The binder, an antibody Fv, covers a patch of helices, strands and connecting loops near the N-terminus of a recombinase family protein from Dasania marina. This surface mixes acidic, polar and hydrophobic side chains.

Target: MALIGFARVTSRQQDLEAQLEALNGAGCSDIITSQKTGKTDNNAEQIEALITQAQKGDTVILTKLYRLGHSAHKVLVTLKALHDKGVAVKTLDGQIDTFSDDPTQKAMAQLLVIFADLERSSAADKSASNQEKKPKKGRKNKPLDQAHYAAVKKLSAEGTSISQLSKQFYVSRSEIEKVLDA

Starting design: VH: QVQLVQSGAEVKKPGASVKVSCRASGYTGSFLDSSWVRQAPGQGLEWMGWILTRSGTTDYSQKLQGRVTMTTDTSTNTVYMELRTLQSDDTAVYYCARGMYEESGNIIRLNMEVWGQGTTVTVSS VL: DVVMTQSPLSLPVTLGQPASISCRSSQSYVSRFGYILFNWFQQGPGQSPRRLIYKVSNRDSGVPDRFSGSGSGTDFTLKISRVEAEDVGVYYCMQKLGLHYTFGGGTKVEIK

Folding the sequences together gives this model.
Amino acid sequence: MALIGFARVTSRQQDLEAQLEALNGAGCSDIITSQKTGKTDNNAEQIEALITQAQKGDTVILTKLYRLGHSAHKVLVTLKALHDKGVAVKTLDGQIDTFSDDPTQKAMAQLLVIFADLERSSAADKSASNQEKKPKKGRKNKPLDQAHYAAVKKLSAEGTSISQLSKQFYVSRSEIEKVLDA
Amino acid sequence: QVQLVQSGAEVKKPGASVKVSCRASGYTGSFLDSSWVRQAPGQGLEWMGWILTRSGTTDYSQKLQGRVTMTTDTSTNTVYMELRTLQSDDTAVYYCARGMYEESGNIIRLNMEVWGQGTTVTVSS
Amino acid sequence: DVVMTQSPLSLPVTLGQPASISCRSSQSYVSRFGYILFNWFQQGPGQSPRRLIYKVSNRDSGVPDRFSGSGSGTDFTLKISRVEAEDVGVYYCMQKLGLHYTFGGGTKVEIK
Repeated sequence: MALIGFARVTSRQQDLEAQLEALNGAGCSDIITSQKTGKTDNNAEQIEALITQAQKGDTVILTKLYRLGHSAHKVLVTLKALHDKGVAVKTLDGQIDTFSDDPTQKAMAQLLVIFADLERSSAADKSASNQEKKPKKGRKNKPLDQAHYAAVKKLSAEGTSISQLSKQFYVSRSEIEKVLDA
Repeated sequence: QVQLVQSGAEVKKPGASVKVSCRASGYTGSFLDSSWVRQAPGQGLEWMGWILTRSGTTDYSQKLQGRVTMTTDTSTNTVYMELRTLQSDDTAVYYCARGMYEESGNIIRLNMEVWGQGTTVTVSS
Repeated sequence: DVVMTQSPLSLPVTLGQPASISCRSSQSYVSRFGYILFNWFQQGPGQSPRRLIYKVSNRDSGVPDRFSGSGSGTDFTLKISRVEAEDVGVYYCMQKLGLHYTFGGGTKVEIK
């Protein structure tokens, strides 16, 4: 059973050092970081590594819940993935402890799981609804007319973007991508 | 360039306490822990514990738990190690060592990178 | 609970010849993320220890390239490709397991 610290920084070195001291003081045997500095943005890779390497019975420790991602959706998906593996998540600000026996923390953990499931269901419904709305407009879900396949391929090779091709040929970007991948 | 300067040698009787100081000079910023290591005459190195220099959070070796207290004074960049209930087998050179976090981008590790000059503590009846 | 066993305890070496120091840990530890927190230290006569190698094989700044570290699992090795007079002293391995550090018993390197 391991205590795994996770630290996330977007701009300030002082914030990273404060997180590292807090996580080390909490007894973390491993501390992984996620940073965005210039061209380097490794948040997705580091979250995937955290989820993949954490084992049942481990506890992930954060200074604050938002360290798990840049959006509420990402935070909730990550929490759910860890919870489903039997990995506890605890914040040092006392806000979250997903495997606590405390009734308030148990209720909070249940709510987080419910919201994570709702986010996944809502994302699936939004994708399905967007596909339905696209047919209502009609224009962007049409298959590309086969007479235009060569023109699309030629213009793409000449540097015309998929977005420009979508507009020019009055079809969705995914239809252009299908033609270019064939 | 970082230097650690420790307090001077001490002679104590059994049952007494000793408090050793370790002051950092030339340090800017990144030290996150300070460890104490002792070396009995003719013996190897024994880790005693560490302290986080900003928060004062400590963790001690199981052998010394209950007898050792480490503290920090951030205004003077000094850490202290106090060992109580001294016995003759506590005669040793006591070192402080400080680690900086390793900036590898993904995994951060604190190490004993810089060492003090050592403080000789002699416990004799 | 970790025991670190160094061998040999004493290593007389002819100047310019290679030297090899072994360290065996009673427990294997690799972090969840693939790190092995294993270091080598050198202590010259009458001096404080100094770090030579960190994370198994990485030389500290200012450490000559004749020093190299290797190993995995429970078995680790420090090599000196050509021993020089300044290399005399005691060498210690150290491993971090969880929050605690454990040193090996030391290997004394002497010139024959």

All structures and binding effects here are computed, not measured. Numbering is sequential along each chain. Binder residues are marked VH or VL, and unmarked residues are the target's. Each mutant is built on, and compared with, the baseline: the best design so far.

## Mutant 1

VH Ser55 makes a backbone hydrogen bond with Glu21, while VH Tyr101 hydrogen-bonds to Gln13 and rests on Leu20. What do VH S55D and VH Y101L do?

Result: The pair is computed to be unfavorable, with no reliable pose. Aspartate may repel Glu21, and leucine lacks tyrosine's hydroxyl.

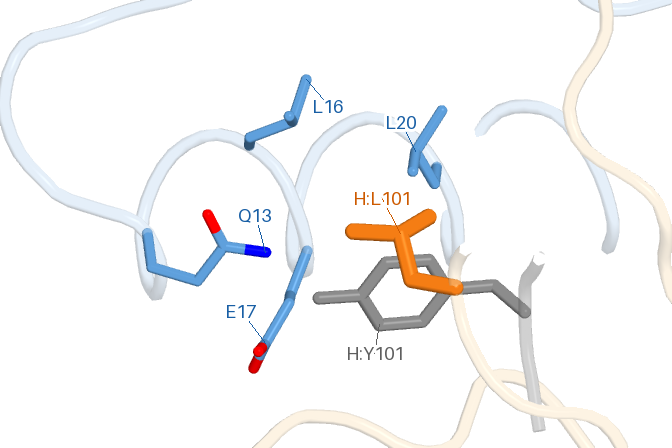
VH Y101L with Gln13, Glu17 and Leu20; close-ups show old side chains gray, new ones orange and target residues blue. Dashes in these pictures mark polar contacts in a single prediction; the text goes by what most predictions agree on, which may be fewer bonds.

## Mutant 2

VL Phe33 lies against Ile4, Asp30, Ile32, Leu50 and Gln53; VL Leu99 touches Gly27. How do VL F33K and VL L99Y fare?

Result: They are computed to be unfavorable, and the binder's placement becomes uncertain. Lysine probably suits this largely hydrophobic patch poorly, though either change could be responsible.

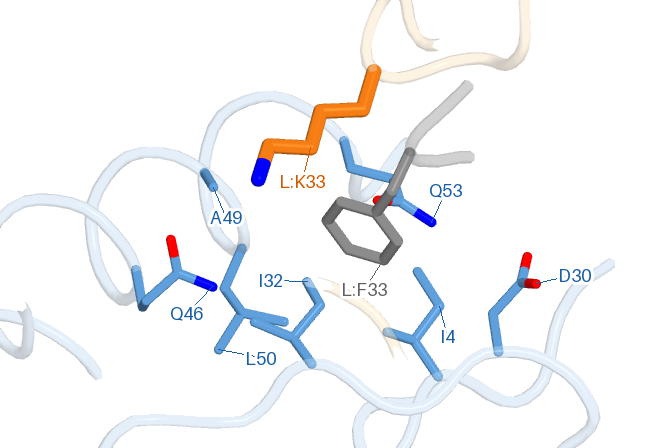
VL F33K with Ile4, Ile32 and Leu50.

## Mutant 3

VH Glu103 grazes Gln13, and VH Gly105 has a backbone hydrogen bond with Thr33. What follows from VH E103D and VH G105L?

Result: The computed effect is neutral. VH Asp103 makes no lasting contact, while VH Leu105 keeps the Thr33 bond, plausibly because a backbone interaction needs no particular side chain.

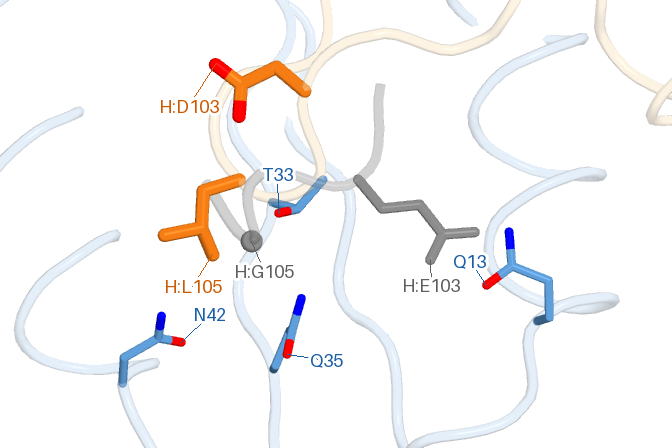
VH G105L and VH E103D with Gln13 and Thr33.

## Mutant 4

VL Tyr29 hydrogen-bonds to Asp30, and VL Leu99 touches Gly27. What about VL Y29E with VL L99Y?

Result: This combination is computed to be unfavorable and yields no dependable pose. Glutamate may repel Asp30. Alternatively, the tyrosine shared with mutant 2 may crowd the Gly27 loop.

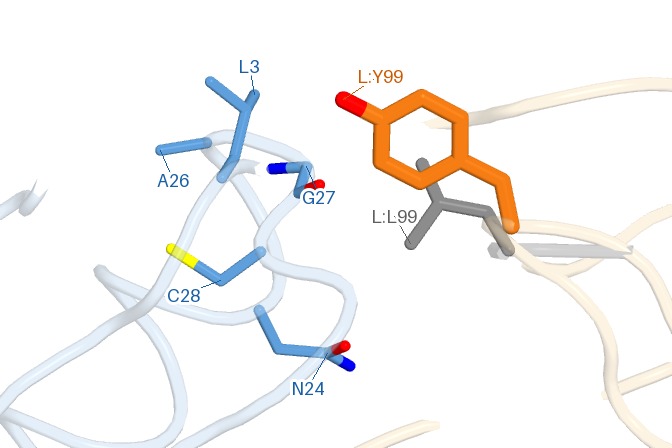
VL L99Y, laid onto the earlier pose, with Asn24, Ala26 and Gly27.

## Mutant 5

VH Tyr101 meets Gln13 and Leu20, while VH Ile107 brushes Ile31. How do VH Y101T and VH I107L compare?

Result: Together they are computed to be unfavorable, leaving the pose unresolved. Threonine may be too short to cover Leu20, but its effect is not isolated.

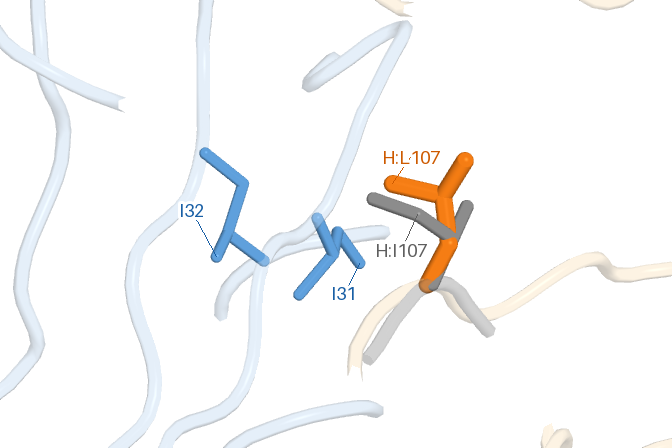
VH I107L with Ile31 and Ile32.

## Mutant 6

VH Glu103 skims Gln13, and VL Leu99 rests on Gly27. What happens with VH E103G and VL L99N?

Result: Predicted binding is essentially unchanged. VH Gly103 has no steady contact, and VL Asn99 lightly touches Asn24, Gly25 and Gly27. Neither original side chain seems essential.

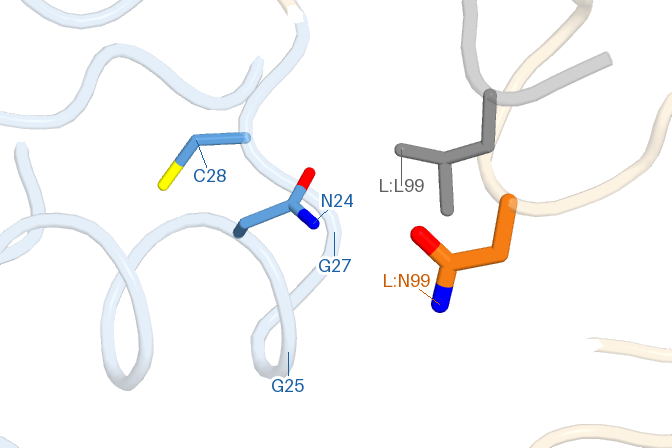
VL L99N with Asn24, Gly25 and Gly27.

## Mutant 7

VH Thr53 grazes Glu21, and VH Tyr101 contacts Gln13 and Leu20. What do VH T53I and VH Y101R bring?

Result: The mutant is computed to be unfavorable, without a trustworthy pose. Despite nearby Glu17, arginine may be a poor substitute for a ring against Leu20.

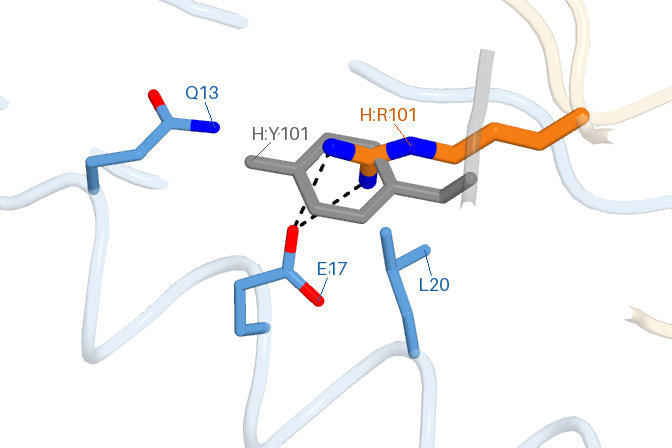
VH Y101R with Gln13, Glu17 and Leu20.

## Mutant 8

VH Leu32 and VH Tyr101 both lean on Leu20. How does the design respond to VH L32F and VH Y101G?

Result: The response is computed to be unfavorable, and no clear pose emerges. Glycine removes a ring that the new phenylalanine apparently cannot replace from its own position.

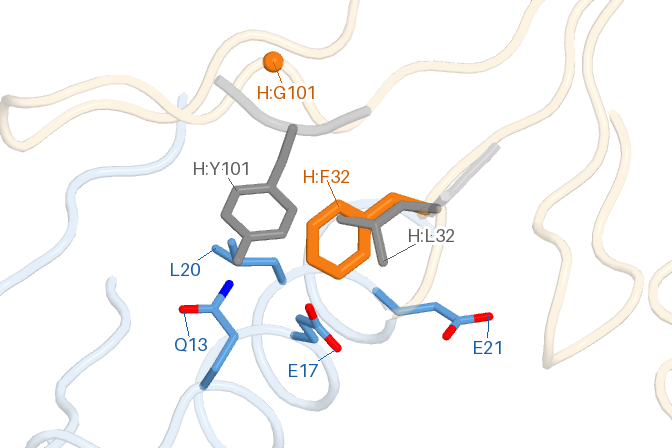
VH L32F and VH Y101G with Gln13, Leu20 and Glu21.

## Mutant 9

Neither VH Leu110 nor VL Asp60 steadily touches the target. What comes of VH L110F and VL D60A?

Result: The pair is computed to be strongly favorable and becomes the baseline. VH Phe110 settles against Asn24 and Ile31, VH Asp33 gains a hydrogen bond to Asn24, and VH Trp50 reaches Gly25. The larger ring may fill a gap. VL Ala60 makes no contact, but removing a negative charge could also help against this acidic surface.

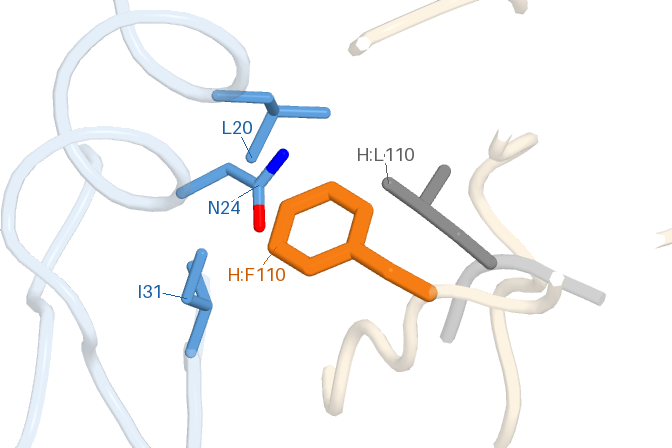
VH L110F with Leu20, Asn24 and Ile31.

## Mutant 10

VL Tyr29 now rests on Ser29. VL Arg32 contacts Ala2, Ile4, Asp30, Gln53 and Gln55 and forms a salt bridge with Asp58. What do VL Y29F and VL R32N do?

Result: They are computed to be strongly unfavorable. VL Phe29 loses contact, and VL Asn32 retains only Gln55 and Asp58, with a hydrogen bond replacing the salt bridge. Arginine's reach and charge probably matter, as may tyrosine's hydroxyl.

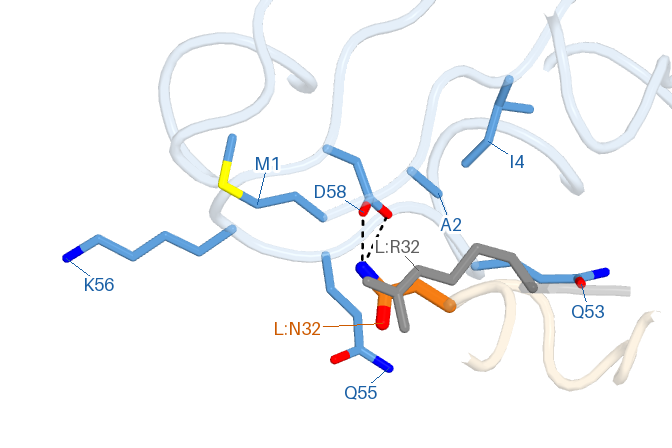
VL R32N with Ala2, Ile4, Gln55 and Asp58.

## Mutant 11

VH Tyr101 covers Leu20, and VL Lys96 hydrogen-bonds to Asn24. How do VH Y101E and VL K96R fare?

Result: This mutant is computed to be highly unfavorable, with no reliable placement. Glutamate brings charge beside hydrophobic Leu20, and arginine's broader tip may fit poorly at Asn24.

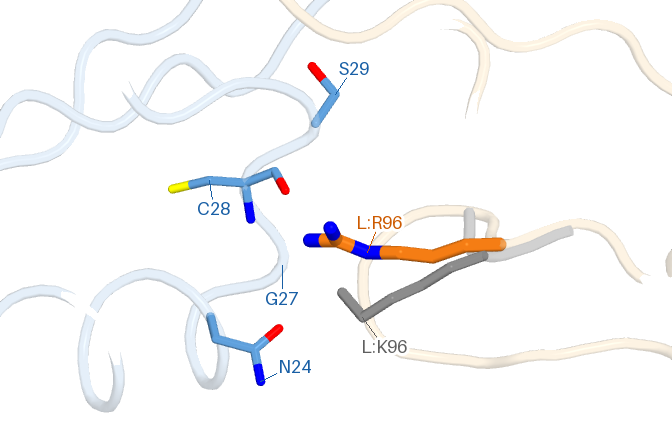
VL K96R, laid onto the earlier pose, with Asn24, Gly27 and Ser29.

## Mutant 12

VH Asp33 hydrogen-bonds to Asn24, while VH Arg109 has no steady contact. What follows from VH D33T and VH R109H?

Result: The changes are computed to be unfavorable. VH Thr33 only brushes Asn24, VH His109 makes no lasting contact, and VH Trp50 leaves Gly25. Losing aspartate's hydrogen bond is a plausible cause.

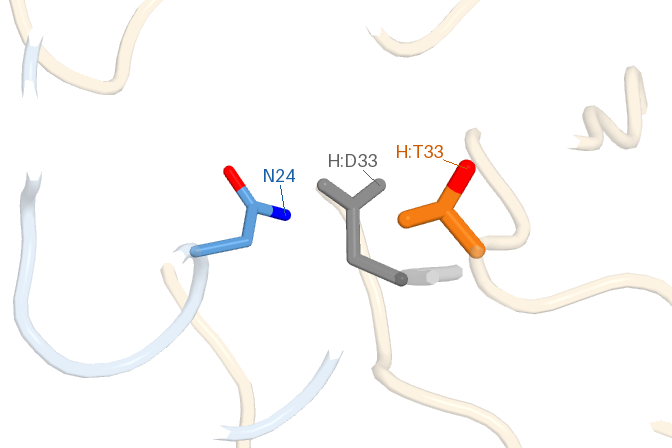
VH D33T with Asn24.

## Mutant 13

VH Arg109 lacks a steady partner, and VL Lys96 bonds to Asn24. What about VH R109H with VL K96P?

Result: The outcome is computed to be strongly unfavorable, and the pose is uncertain. Proline cannot donate lysine's hydrogen bond and may distort the loop, though the histidine could contribute too.

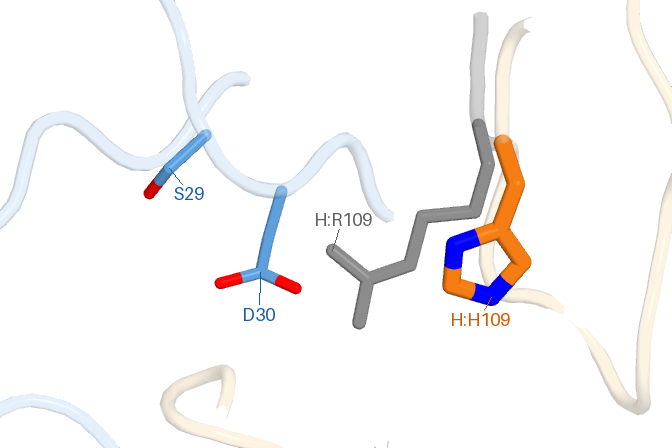
VH R109H with Ser29 and Asp30.

## Mutant 14

VH Thr53 has a backbone hydrogen bond with Glu21. VH Ile108 touches Leu20, Ile31 and Thr33, pairing backbones with Ile31. What do VH T53P and VH I108V bring?

Result: They are computed to be favorable, and both carry forward. VH Pro53 sits against Glu21, and VH Val108 keeps Leu20 and the Ile31 pairing but loses Thr33. Proline may stiffen its loop, although the contacts do not explain the gain.

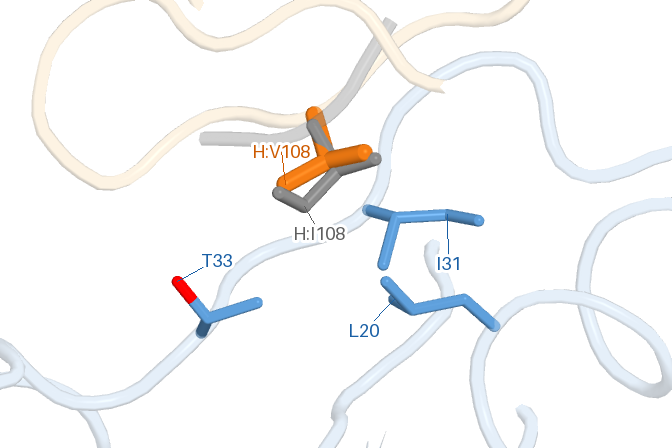
VH I108V with Leu20, Ile31 and Thr33.

## Mutant 15

VH Asn106 hydrogen-bonds to Thr33 and Gln46; VL Phe33 touches Ile4, Asp30, Ile32 and Gln53. How do VH N106M and VL F33Y compare?

Result: The combination is computed to be highly unfavorable. VH Met106 keeps backbone pairing with Thr33 but loses the Gln46 hydrogen bond. VL Tyr33 bonds to the Ala49 backbone but leaves Ile4. Both positions may prefer their original polarity.

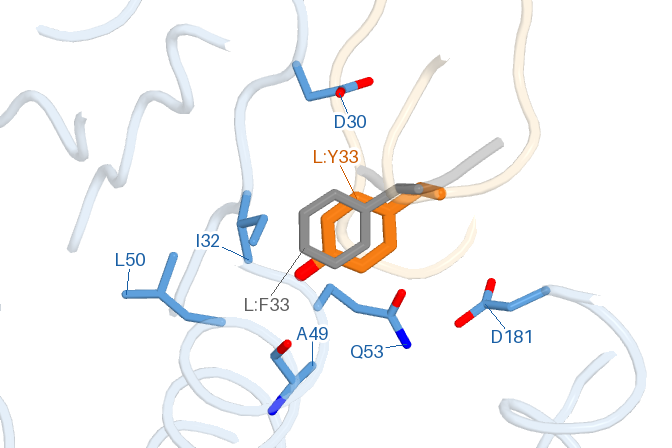
VL F33Y, with the old binder laid onto the new pose, beside Ile32, Ala49 and Gln53.

## Mutant 16

VL Leu99 lies on Ala26 and Gly27, while VL His100 has no steady contact. What happens with VL L99T and VL H100V?

Result: This pair is computed to be favorable and joins the baseline. VL Thr99 skims Gly25, Ala26 and Gly27, and VL Val100 remains out of contact. Elsewhere, VH Gly105 regains a backbone bond with Thr33 and VH Asn106 reaches Ile32, so the benefit may be indirect.

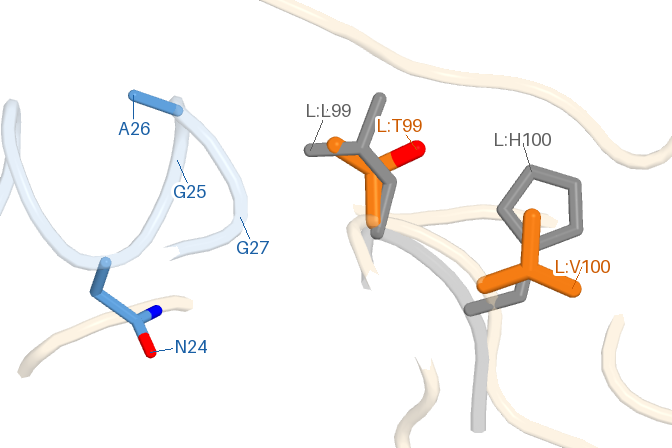
VL L99T and VL H100V with Gly25, Ala26 and Gly27.

## Mutant 17

Neither VH Met112 nor VL Ile36 steadily contacts the target. What comes of VH M112I and VL I36T?

Result: They are computed to be strongly unfavorable. Neither new residue contacts the target, yet other contacts shift: VH Gly105 loses Thr33 and VH Asn106 loses Ile32. The original side chains may support the binding loops.

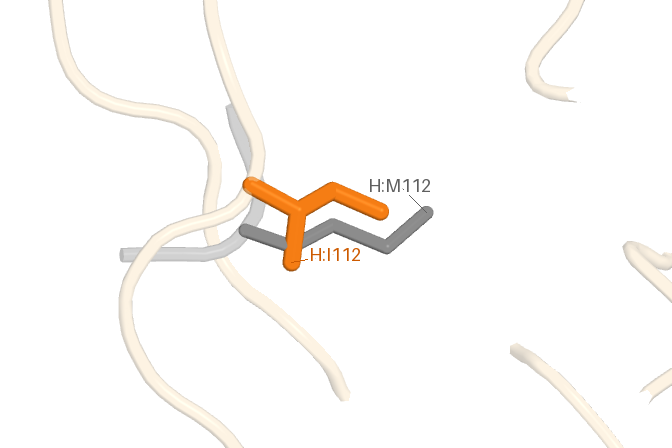
VH M112I, with no target residue close enough to draw.

## What the target wants

The best design is mutant 16, which carries VH T53P, I108V and L110F with VL D60A, L99T and H100V. Its modelled interface is confident, and its predicted binding is far better than the start's.

Final design: VH: QVQLVQSGAEVKKPGASVKVSCRASGYTGSFLDSSWVRQAPGQGLEWMGWILPRSGTTDYSQKLQGRVTMTTDTSTNTVYMELRTLQSDDTAVYYCARGMYEESGNIVRFNMEVWGQGTTVTVSS VL: DVVMTQSPLSLPVTLGQPASISCRSSQSYVSRFGYILFNWFQQGPGQSPRRLIYKVSNRASGVPDRFSGSGSGTDFTLKISRVEAEDVGVYYCMQKLGTVYTFGGGTKVEIK

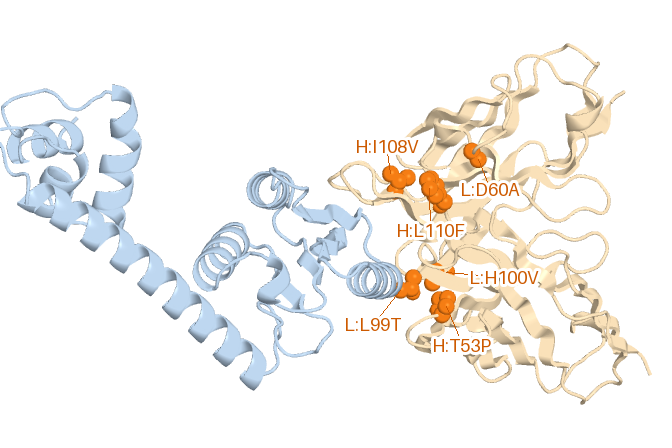
The final complex, target pale blue and binder pale orange, with changed side chains as orange spheres.

Because changes came in pairs, individual preferences are inferences. The predictions favor aromatic rings at VH Tyr101, over Leu20, and VL Phe33, against Ile4 and Ile32. They favor arginines at VH 54 and VL 32, opposite Glu17 and Asp58, and hydrogen-bonding side chains at VH Asp33 and VL Lys96 for Asn24, VH Asn106 for Gln46, and VL Tyr29 for Ser29.

Backbone pairing with Ile31 also carries the interface. In the final model, VH Ile107 provides it and VH Arg109 reaches Asn24 and Ile31, while VH Val108 and VH Phe110 show no clear contact, so this loop's exact placement deserves caution.

The predictions tolerate variation at VH 103 and 105 and favor a compact residue at VL 99. They argue against adding acids near Glu21 or Asp30, putting tyrosine at VL 99, or assuming that residues without target contacts are free to change.